# Substitutions in a minibinder against a Sphingomonas GFA family protein

The target is a GFA family protein from Sphingomonas.

Target sequence: MGETRQGGCRCGKVRFEVSGEPLLTMACHCTGCQHMTASAFSLSEGYPAEAFRLTAGETVIGGIHGPSRHYHCDHCKSWLYTEPESVEGFVNVRSTMFDEPRRERPYVEMYLNEALPWARTGAAHSYERLPANEEWPVLIGAYAERNRAWSKEEYNP

Starting binder sequence: QRRRRRRDRDRDEDEDEDDDSEKKFIRLIKKLLEEAAKYSDLNPLFEEFAIRFLKAYFRKNGGNEEPALELFKSILERYIEEKQQ

Structure prediction before any mutation:
Amino acid sequence: MGETRQGGCRCGKVRFEVSGEPLLTMACHCTGCQHMTASAFSLSEGYPAEAFRLTAGETVIGGIHGPSRHYHCDHCKSWLYTEPESVEGFVNVRSTMFDEPRRERPYVEMYLNEALPWARTGAAHSYERLPANEEWPVLIGAYAERNRAWSKEEYNP
Amino acid sequence: QRRRRRRDRDRDEDEDEDDDSEKKFIRLIKKLLEEAAKYSDLNPLFEEFAIRFLKAYFRKNGGNEEPALELFKSILERYIEEKQQ
Repeated sequence: MGETRQGGCRCGKVRFEVSGEPLLTMACHCTGCQHMTASAFSLSEGYPAEAFRLTAGETVIGGIHGPSRHYHCDHCKSWLYTEPESVEGFVNVRSTMFDEPRRERPYVEMYLNEALPWARTGAAHSYERLPANEEWPVLIGAYAERNRAWSKEEYNP
Repeated sequence: QRRRRRRDRDRDEDEDEDDDSEKKFIRLIKKLLEEAAKYSDLNPLFEEFAIRFLKAYFRKNGGNEEPALELFKSILERYIEEKQQ
């Protein structure tokens, strides 16, 4: 059984819950993400859609609408999660909308060709744009193996 | 102009052959992953998402098995290399 984590928008009207480990953790440096966050990059954690649910309130589509759907609180406008165009059954949850964000660096960072030069995260995998489409299963598997290795080391701290 | 008769049944008839060949292809991929697992410890999430990716690729490329199998080989080799680092 995976850990359950909770989060929500700035004003508290929308709450969500996620179960299990993320498939990937990511930073996107593209200028669209800079504009949407008013920051150097966006941070997200990818999950199977069935791992994510709203526990209070409702979201609206904000930002650039479809083919990827970005979901926001209608009151405080916090960006909470995205359903990407390219992957059915997958949600990107905004990392800093969790009550207790992960402390680790993102595993992947993308669109370094558009990054502010001082804002690199030191991710294990870095891309000038996007990973090639066929690389995504490899990245997901490698990230999962990294987590599995940590679990094996628990028995002898 | 639109054809006068669409069948009373929905799209299932238009996709029957593609659905069968896709199921056959996915069964083949699963068997190949089982065989590869004898020689390398494959993470279940890698297997699941490799299958999802190849399924989408197969559909998008007209159900052509050979290029999808070449892509599978590439994905698997890349994964094994990544695990060894």

Every structure and outcome here is a computer prediction, with nothing measured in a laboratory.

## Trial 1: Asp41Leu, Phe46Ala, Ile75Val, Glu82Arg

Binder Phe46 rests on target Pro137 and Val138, Ile75 on target Glu134, and Glu82 on target Val138 and Ala142. Asp41 has no lasting contact. How do these substitutions fare?

Prediction: The variant ranks lower than the start, which remains the running best. Val75 and Arg82 keep the old contacts, but Ala46 only grazes the target. Losing the ring's nonpolar surface is a likely cost.

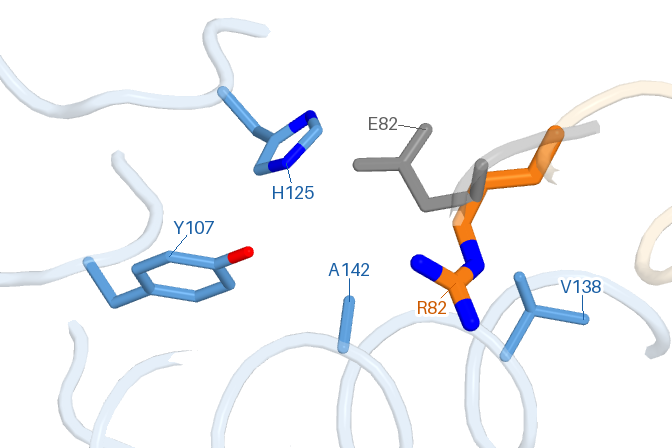
Glu82Arg near target Val138 and Ala142, with the old side chain gray, the new orange and the target blue. Here and below, any dashes link polar atoms that lie close in one sampled model; only those that persist from model to model count as bonds in the text.

## Trial 2: Asp41Glu, Leu45Met, Phe46Met, Ile75Ala

Binder Leu45, next to Phe46, touches target Leu23 and Ala144. What happens with methionine at both positions, a longer acid at 41 and alanine at 75?

Prediction: The design ranks far lower, with no reliable placement on the target. Flexible chains and a shortened residue 75 may fit the surface poorly.

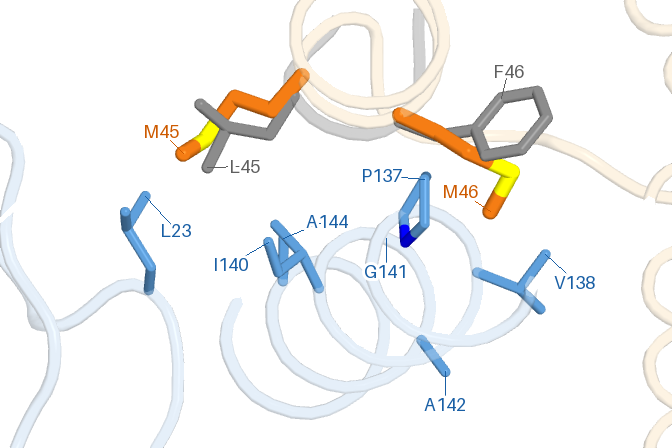
Phe46Met and Leu45Met near target Leu23, Pro137 and Ala144.

## Trial 3: Leu71Phe, Tyr79Trp

In the binder's third helix, Leu71 meets target Glu134, while Tyr79 covers target Val138 and Gly141. What do larger side chains do here?

Prediction: This pair ranks higher and becomes the running best. Phe71 also reaches target Asn133, Trp79 keeps the tyrosine's partners, and binder Asn43 gains a hydrogen bond to the target's Gly141 backbone. Broad rings plausibly cover this helix better, especially where glycine leaves room.

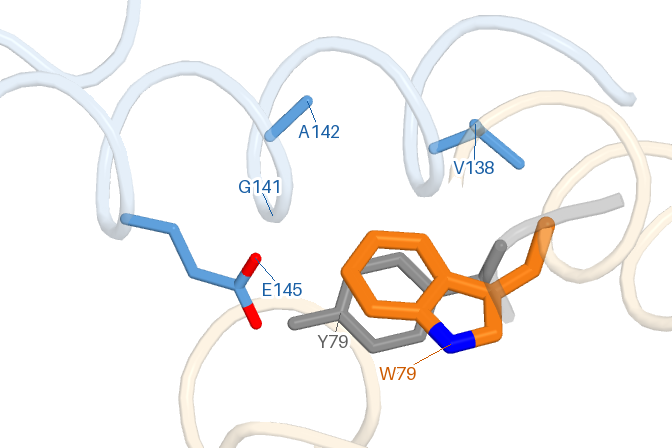
Tyr79Trp beside target Val138 and Gly141.

## Trial 4: Phe46Tyr, Lys60Arg, Trp79Phe

Binder Phe46 and Trp79 flank target Val138, while Lys60 has no stable partner. How do these conservative swaps compare?

Prediction: They rank far lower, and the binding arrangement becomes uncertain. A buried hydroxyl at 46 or reduced coverage at 79 could be responsible.

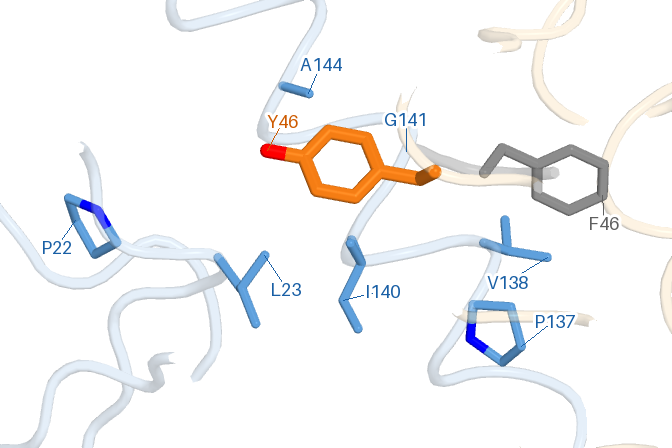
Phe46Tyr overlaid on the earlier pose, near target Pro137 and Val138.

## Trial 5: Phe46Trp, Phe53Leu

Binder Phe53 sits against target Val87, Trp136 and Pro137. What follows from shrinking it while enlarging Phe46?

Prediction: The result ranks far lower. Trp46 keeps its partners, but Leu53 retains only Pro137, suggesting that leucine cannot span the patch.

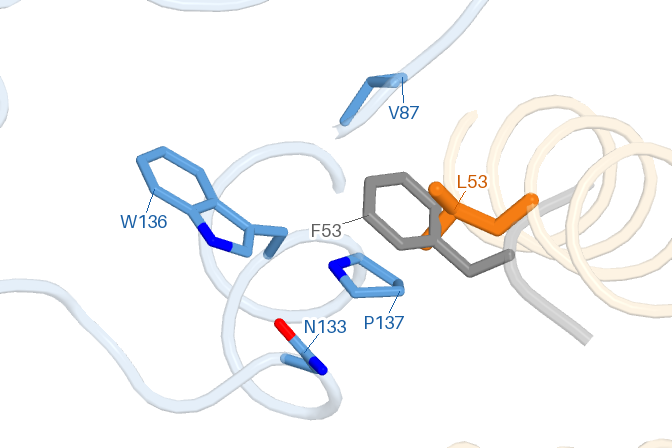
Phe53Leu near target Val87, Trp136 and Pro137.

## Trial 6: Phe46Ala, Phe49Leu, Arg78Leu, Glu82Tyr

Binder Phe49 touches target Leu23, Pro137 and Ile140, and Arg78 forms salt bridges with target Glu134 and Glu135. How does replacing both, along with Phe46 and Glu82, turn out?

Prediction: It ranks far lower. Tyr82 hydrogen-bonds to target Glu145, and Leu49 trades target Pro137 for Phe90. However, Ala46 hardly reaches the target, Leu78 cannot form salt bridges, and binder Asn43 loses its hydrogen bonds. These losses probably dominate.

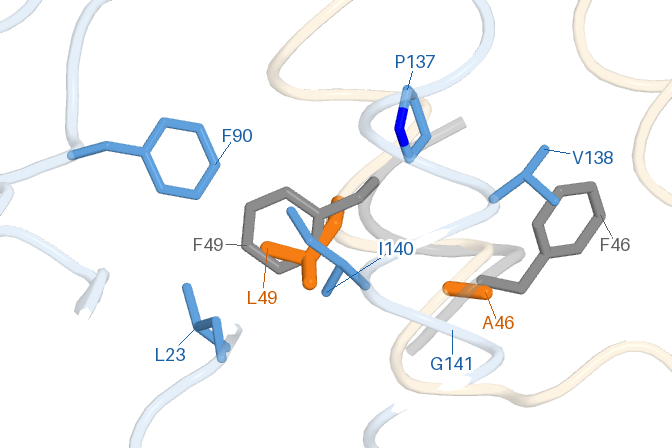
Phe49Leu and Phe46Ala near target Leu23, Pro137 and Ile140.

## Trial 7: Ile75Phe, Glu82Asp

Binder Ile75 now lies against target Glu134 and Pro137, and Glu82 still meets target Val138 and Ala142. What do a ring and a shorter acid bring?

Prediction: The variant ranks far lower and has no dependable pose. Phe75 may crowd the target helix, while Asp82 offers less carbon surface for packing.

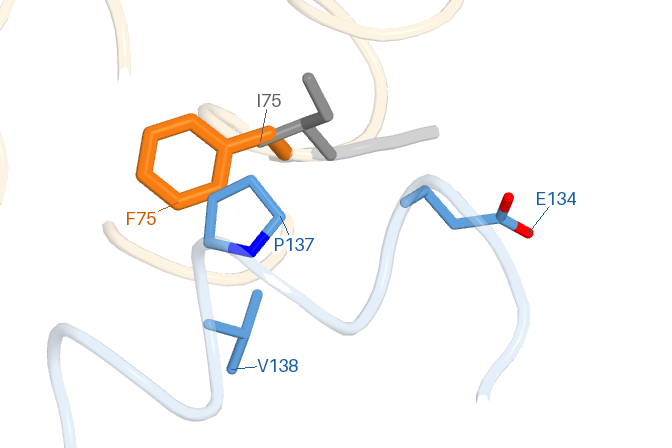
Ile75Phe near target Glu134, Pro137 and Val138.

## Trial 8: Phe49Ala, Ala56Thr, Gln84Asn

Binder Phe49 contacts target Leu23, Pro137 and Ile140, whereas Ala56 and Gln84 have no regular partners. What is the effect of changing all three?

Prediction: The design ranks far higher and is the new running best. Ala49 still touches target Pro137 and Ile140. Thr56 meets target Val87 and hydrogen-bonds to the Glu88 backbone, while Asn84 stays clear. Binder Phe53 gains target Phe90, and binder Lys60 pairs with target Glu85. Removing bulk may let the second helix settle against this loop.

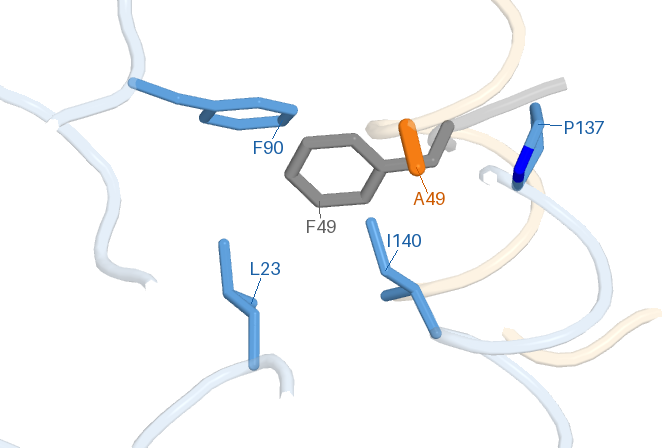
Phe49Ala near target Leu23, Phe90, Pro137 and Ile140.

## Trial 9: Ala49Leu, Phe71Trp, Arg78Asn, Lys83Glu

Binder Ala49 faces target Pro137 and Ile140, and Phe71 faces target Asn133 and Glu134. Arg78 and Lys83 pair with target glutamates, the latter with Glu145. How do added bulk and altered charges fare?

Prediction: They rank far lower, leaving no trustworthy pose. Removing positive charges and placing an acid near target Glu145 probably hurts, and crowding may contribute.

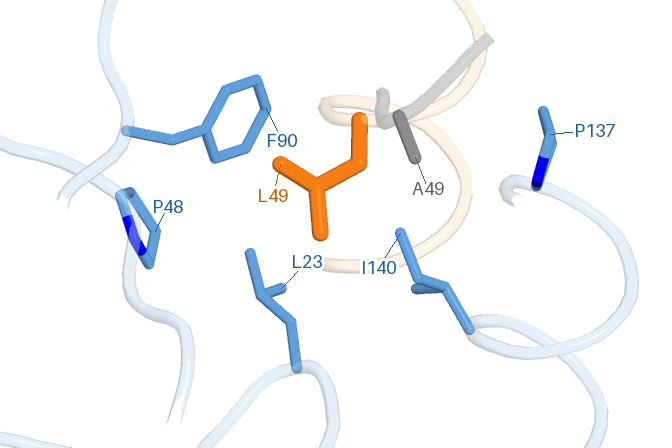
Ala49Leu near target Pro137 and Ile140.

## Trial 10: Glu15Ser, Ala49Phe

Binder Glu15 makes no consistent contact, and Ala49 touches target Pro137 and Ile140. What happens with serine at 15 and the original ring at 49?

Prediction: This version ranks lower. Phe49 regains target Leu23, but binder Arg52 and Phe53 both lose target Phe90. Since Ser15 also stays off the target, the ring is the likely cause, apparently obstructing its neighbors' packing.

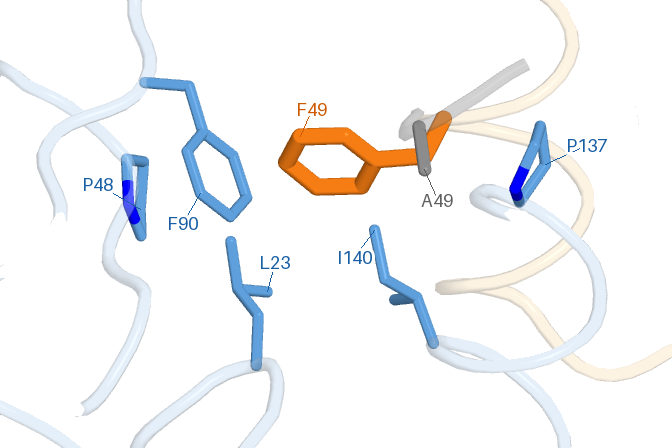
Ala49Phe near target Leu23, Phe90 and Ile140.

## Trial 11: Arg52Asn, Phe53Asn, Lys60Leu, Ile75Leu

Binder Arg52 pairs with target Glu50, hydrogen-bonds to the Gly89 backbone and leans on Phe90. Binder Phe53 covers the adjoining nonpolar patch, Lys60 pairs with target Glu85, and Ile75 meets target Glu134 and Pro137. Where does replacing them leave the design?

Prediction: It ranks far lower, without a credible docked position. Losing both charge pairs and an aromatic anchor is a plausible explanation.

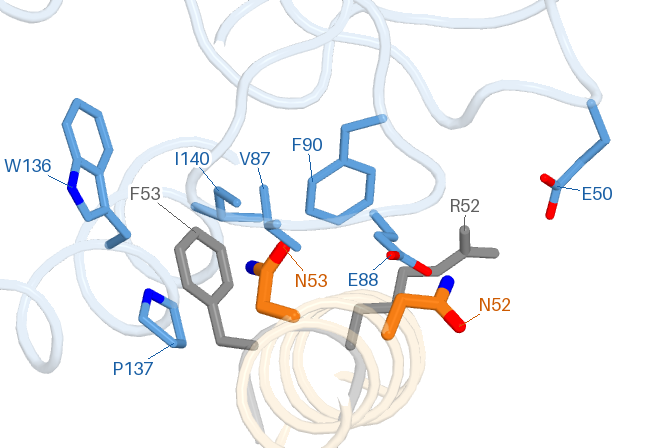
Phe53Asn and Arg52Asn overlaid on the earlier pose, near target Glu50, Val87 and Phe90.

## Trial 12: Arg52Val, Phe71His

Binder Arg52 reaches target Glu50, Gly89 and Phe90, while Phe71 covers target Asn133 and Glu134. How do smaller replacements compare?

Prediction: The pair ranks far lower, and the binder shifts. Val52 merely brushes target Val87 and Glu88, apparently too short to replace arginine. His71 hydrogen-bonds to target Glu134 but loses Asn133.

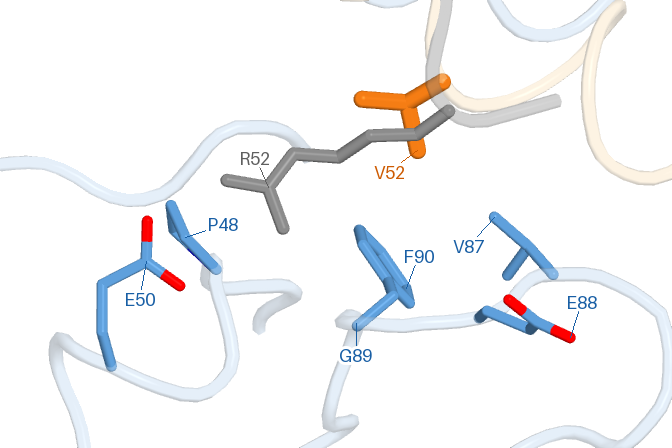
Arg52Val near target Glu50, Val87, Glu88 and Phe90.

## Trial 13: Ala50Glu, Ser74Glu

Binder Ala50 lightly touches target Pro137, and Ser74 lies against target Glu134. What does glutamate do at these positions?

Prediction: The variant ranks far lower, with its placement unresolved. Glu50 on the binder may bury a charge, and Glu74 may repel target Glu134.

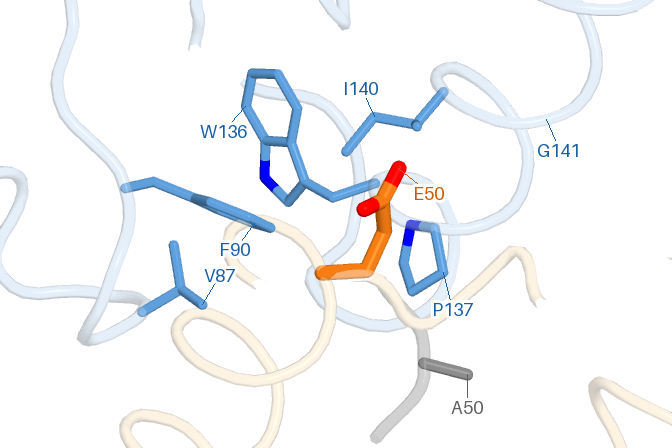
Binder Ala50Glu overlaid on the earlier pose, near target Trp136 and Pro137.

## Trial 14: Glu15Ser, Leu45Pro, Glu48Lys, Glu82Tyr

Binder Leu45 touches target Ala144, and Glu82 meets target Val138 and Ala142. Binder Glu15 and Glu48 lack steady partners. How does this combination fare?

Prediction: It ranks higher, and all four substitutions enter the running best. Pro45 keeps target Ala144, while Ser15 and Lys48 remain unengaged. Tyr82 preserves the old contacts and adds packing and a hydrogen bond with target Glu145. That bond and the reduced negative charge may both help on this acidic surface.

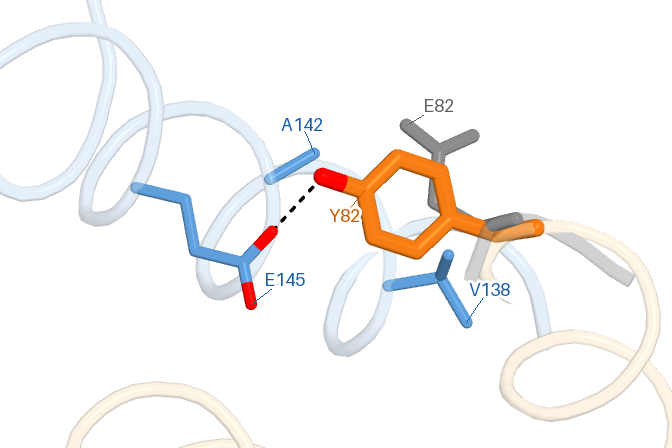
Glu82Tyr beside target Val138, Ala142 and Glu145.

## Trial 15: Phe46Tyr, Phe71Leu, Arg78Met, Tyr82Trp

Binder Phe46, Phe71, Arg78 and Tyr82 line the target helix from Asn133 to Glu145. What comes of exchanging them together?

Prediction: The design ranks far lower. Tyr46 and Leu71 keep their partners, but Met78 forfeits the salt bridges and Trp82 retains only target Ala142. The lost polar bonds probably matter.

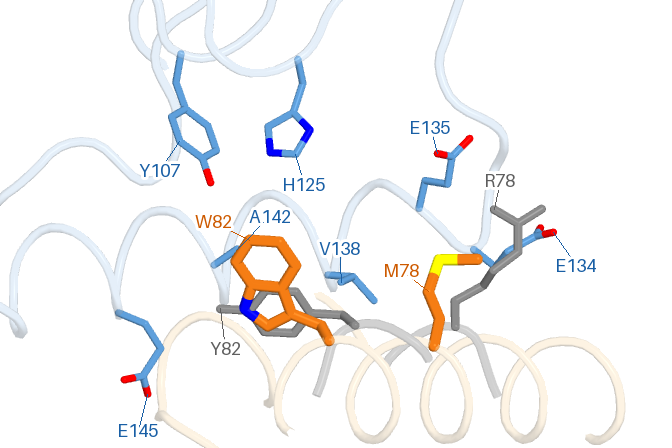
Arg78Met and Tyr82Trp near target Glu134, Glu135, Ala142 and Glu145.

## Trial 16: Leu28Lys, Ser40Val, Arg52Met, Tyr82Arg

Binder Arg52 pairs with target Glu50, and Tyr82 bonds to target Glu145. Leu28 and Ser40 have no persistent contacts. What do these substitutions do?

Prediction: The variant ranks about level, so the running best stands. Met52 lies along target Val87, Gly89 and Phe90, binder Lys48 takes over the salt bridge to target Glu50, and Arg82 pairs with target Glu145. These contacts seem to offset those lost.

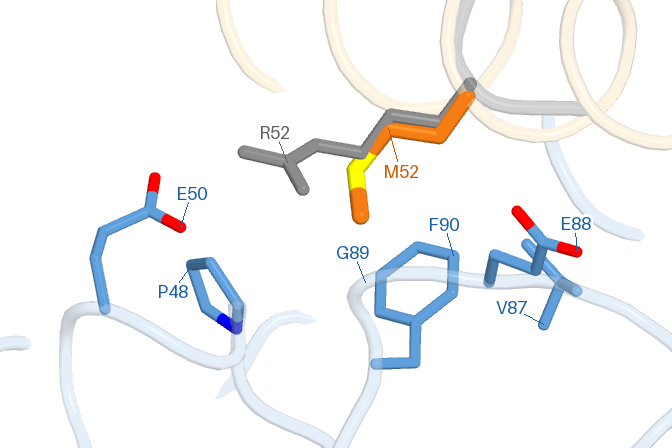
Arg52Met near target Glu50, Val87, Gly89 and Phe90.

## The overall best design

The design from trial 14, which also carries the substitutions from trials 3 and 8, ranks far higher than the start and has a confidently predicted interface.

Final binder sequence: QRRRRRRDRDRDEDSDEDDDSEKKFIRLIKKLLEEAAKYSDLNPPFEKAAIRFLKTYFRKNGGNEEPALEFFKSILERWIEYKNQ

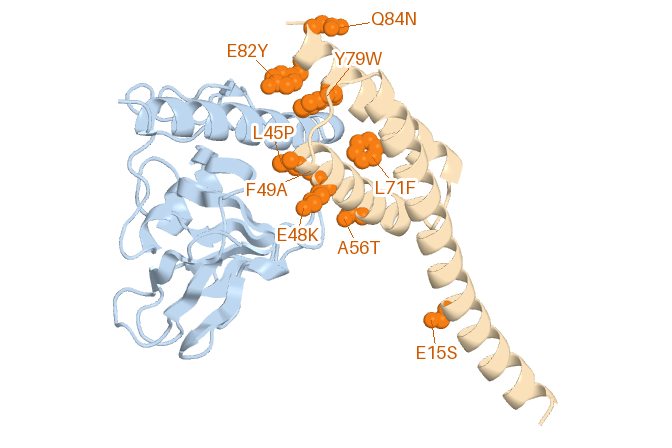
The final complex, with the target pale blue, the binder pale orange and the changed side chains as orange spheres.

## What this target wants from a binder

Because substitutions came in groups, individual preferences are inferences. The predictions favor aromatic coverage of the target helix from Asn133 to Glu145, through binder Phe46, Phe53, Phe71 and Trp79, supported by Ile75. A small residue at binder position 49 appears to let Arg52 and Phe53 reach target Phe90, with Thr56 bonding to the nearby loop. Position 52 seems to need length, with methionine tolerated when binder Lys48 supplies the charge.

The target's glutamates favor positive or hydrogen-bonding partners: binder Arg59 for Glu88, Lys60 for Glu85, Arg78 for Glu134 and Glu135, and Asn43, Lys83 and tyrosine or arginine at 82 for Glu145.

The predictions argue against replacing binder Phe46 or Phe53, adding bulk at 49, shortening 52, removing the charge at 78, or introducing acids at 50, 74 or 83.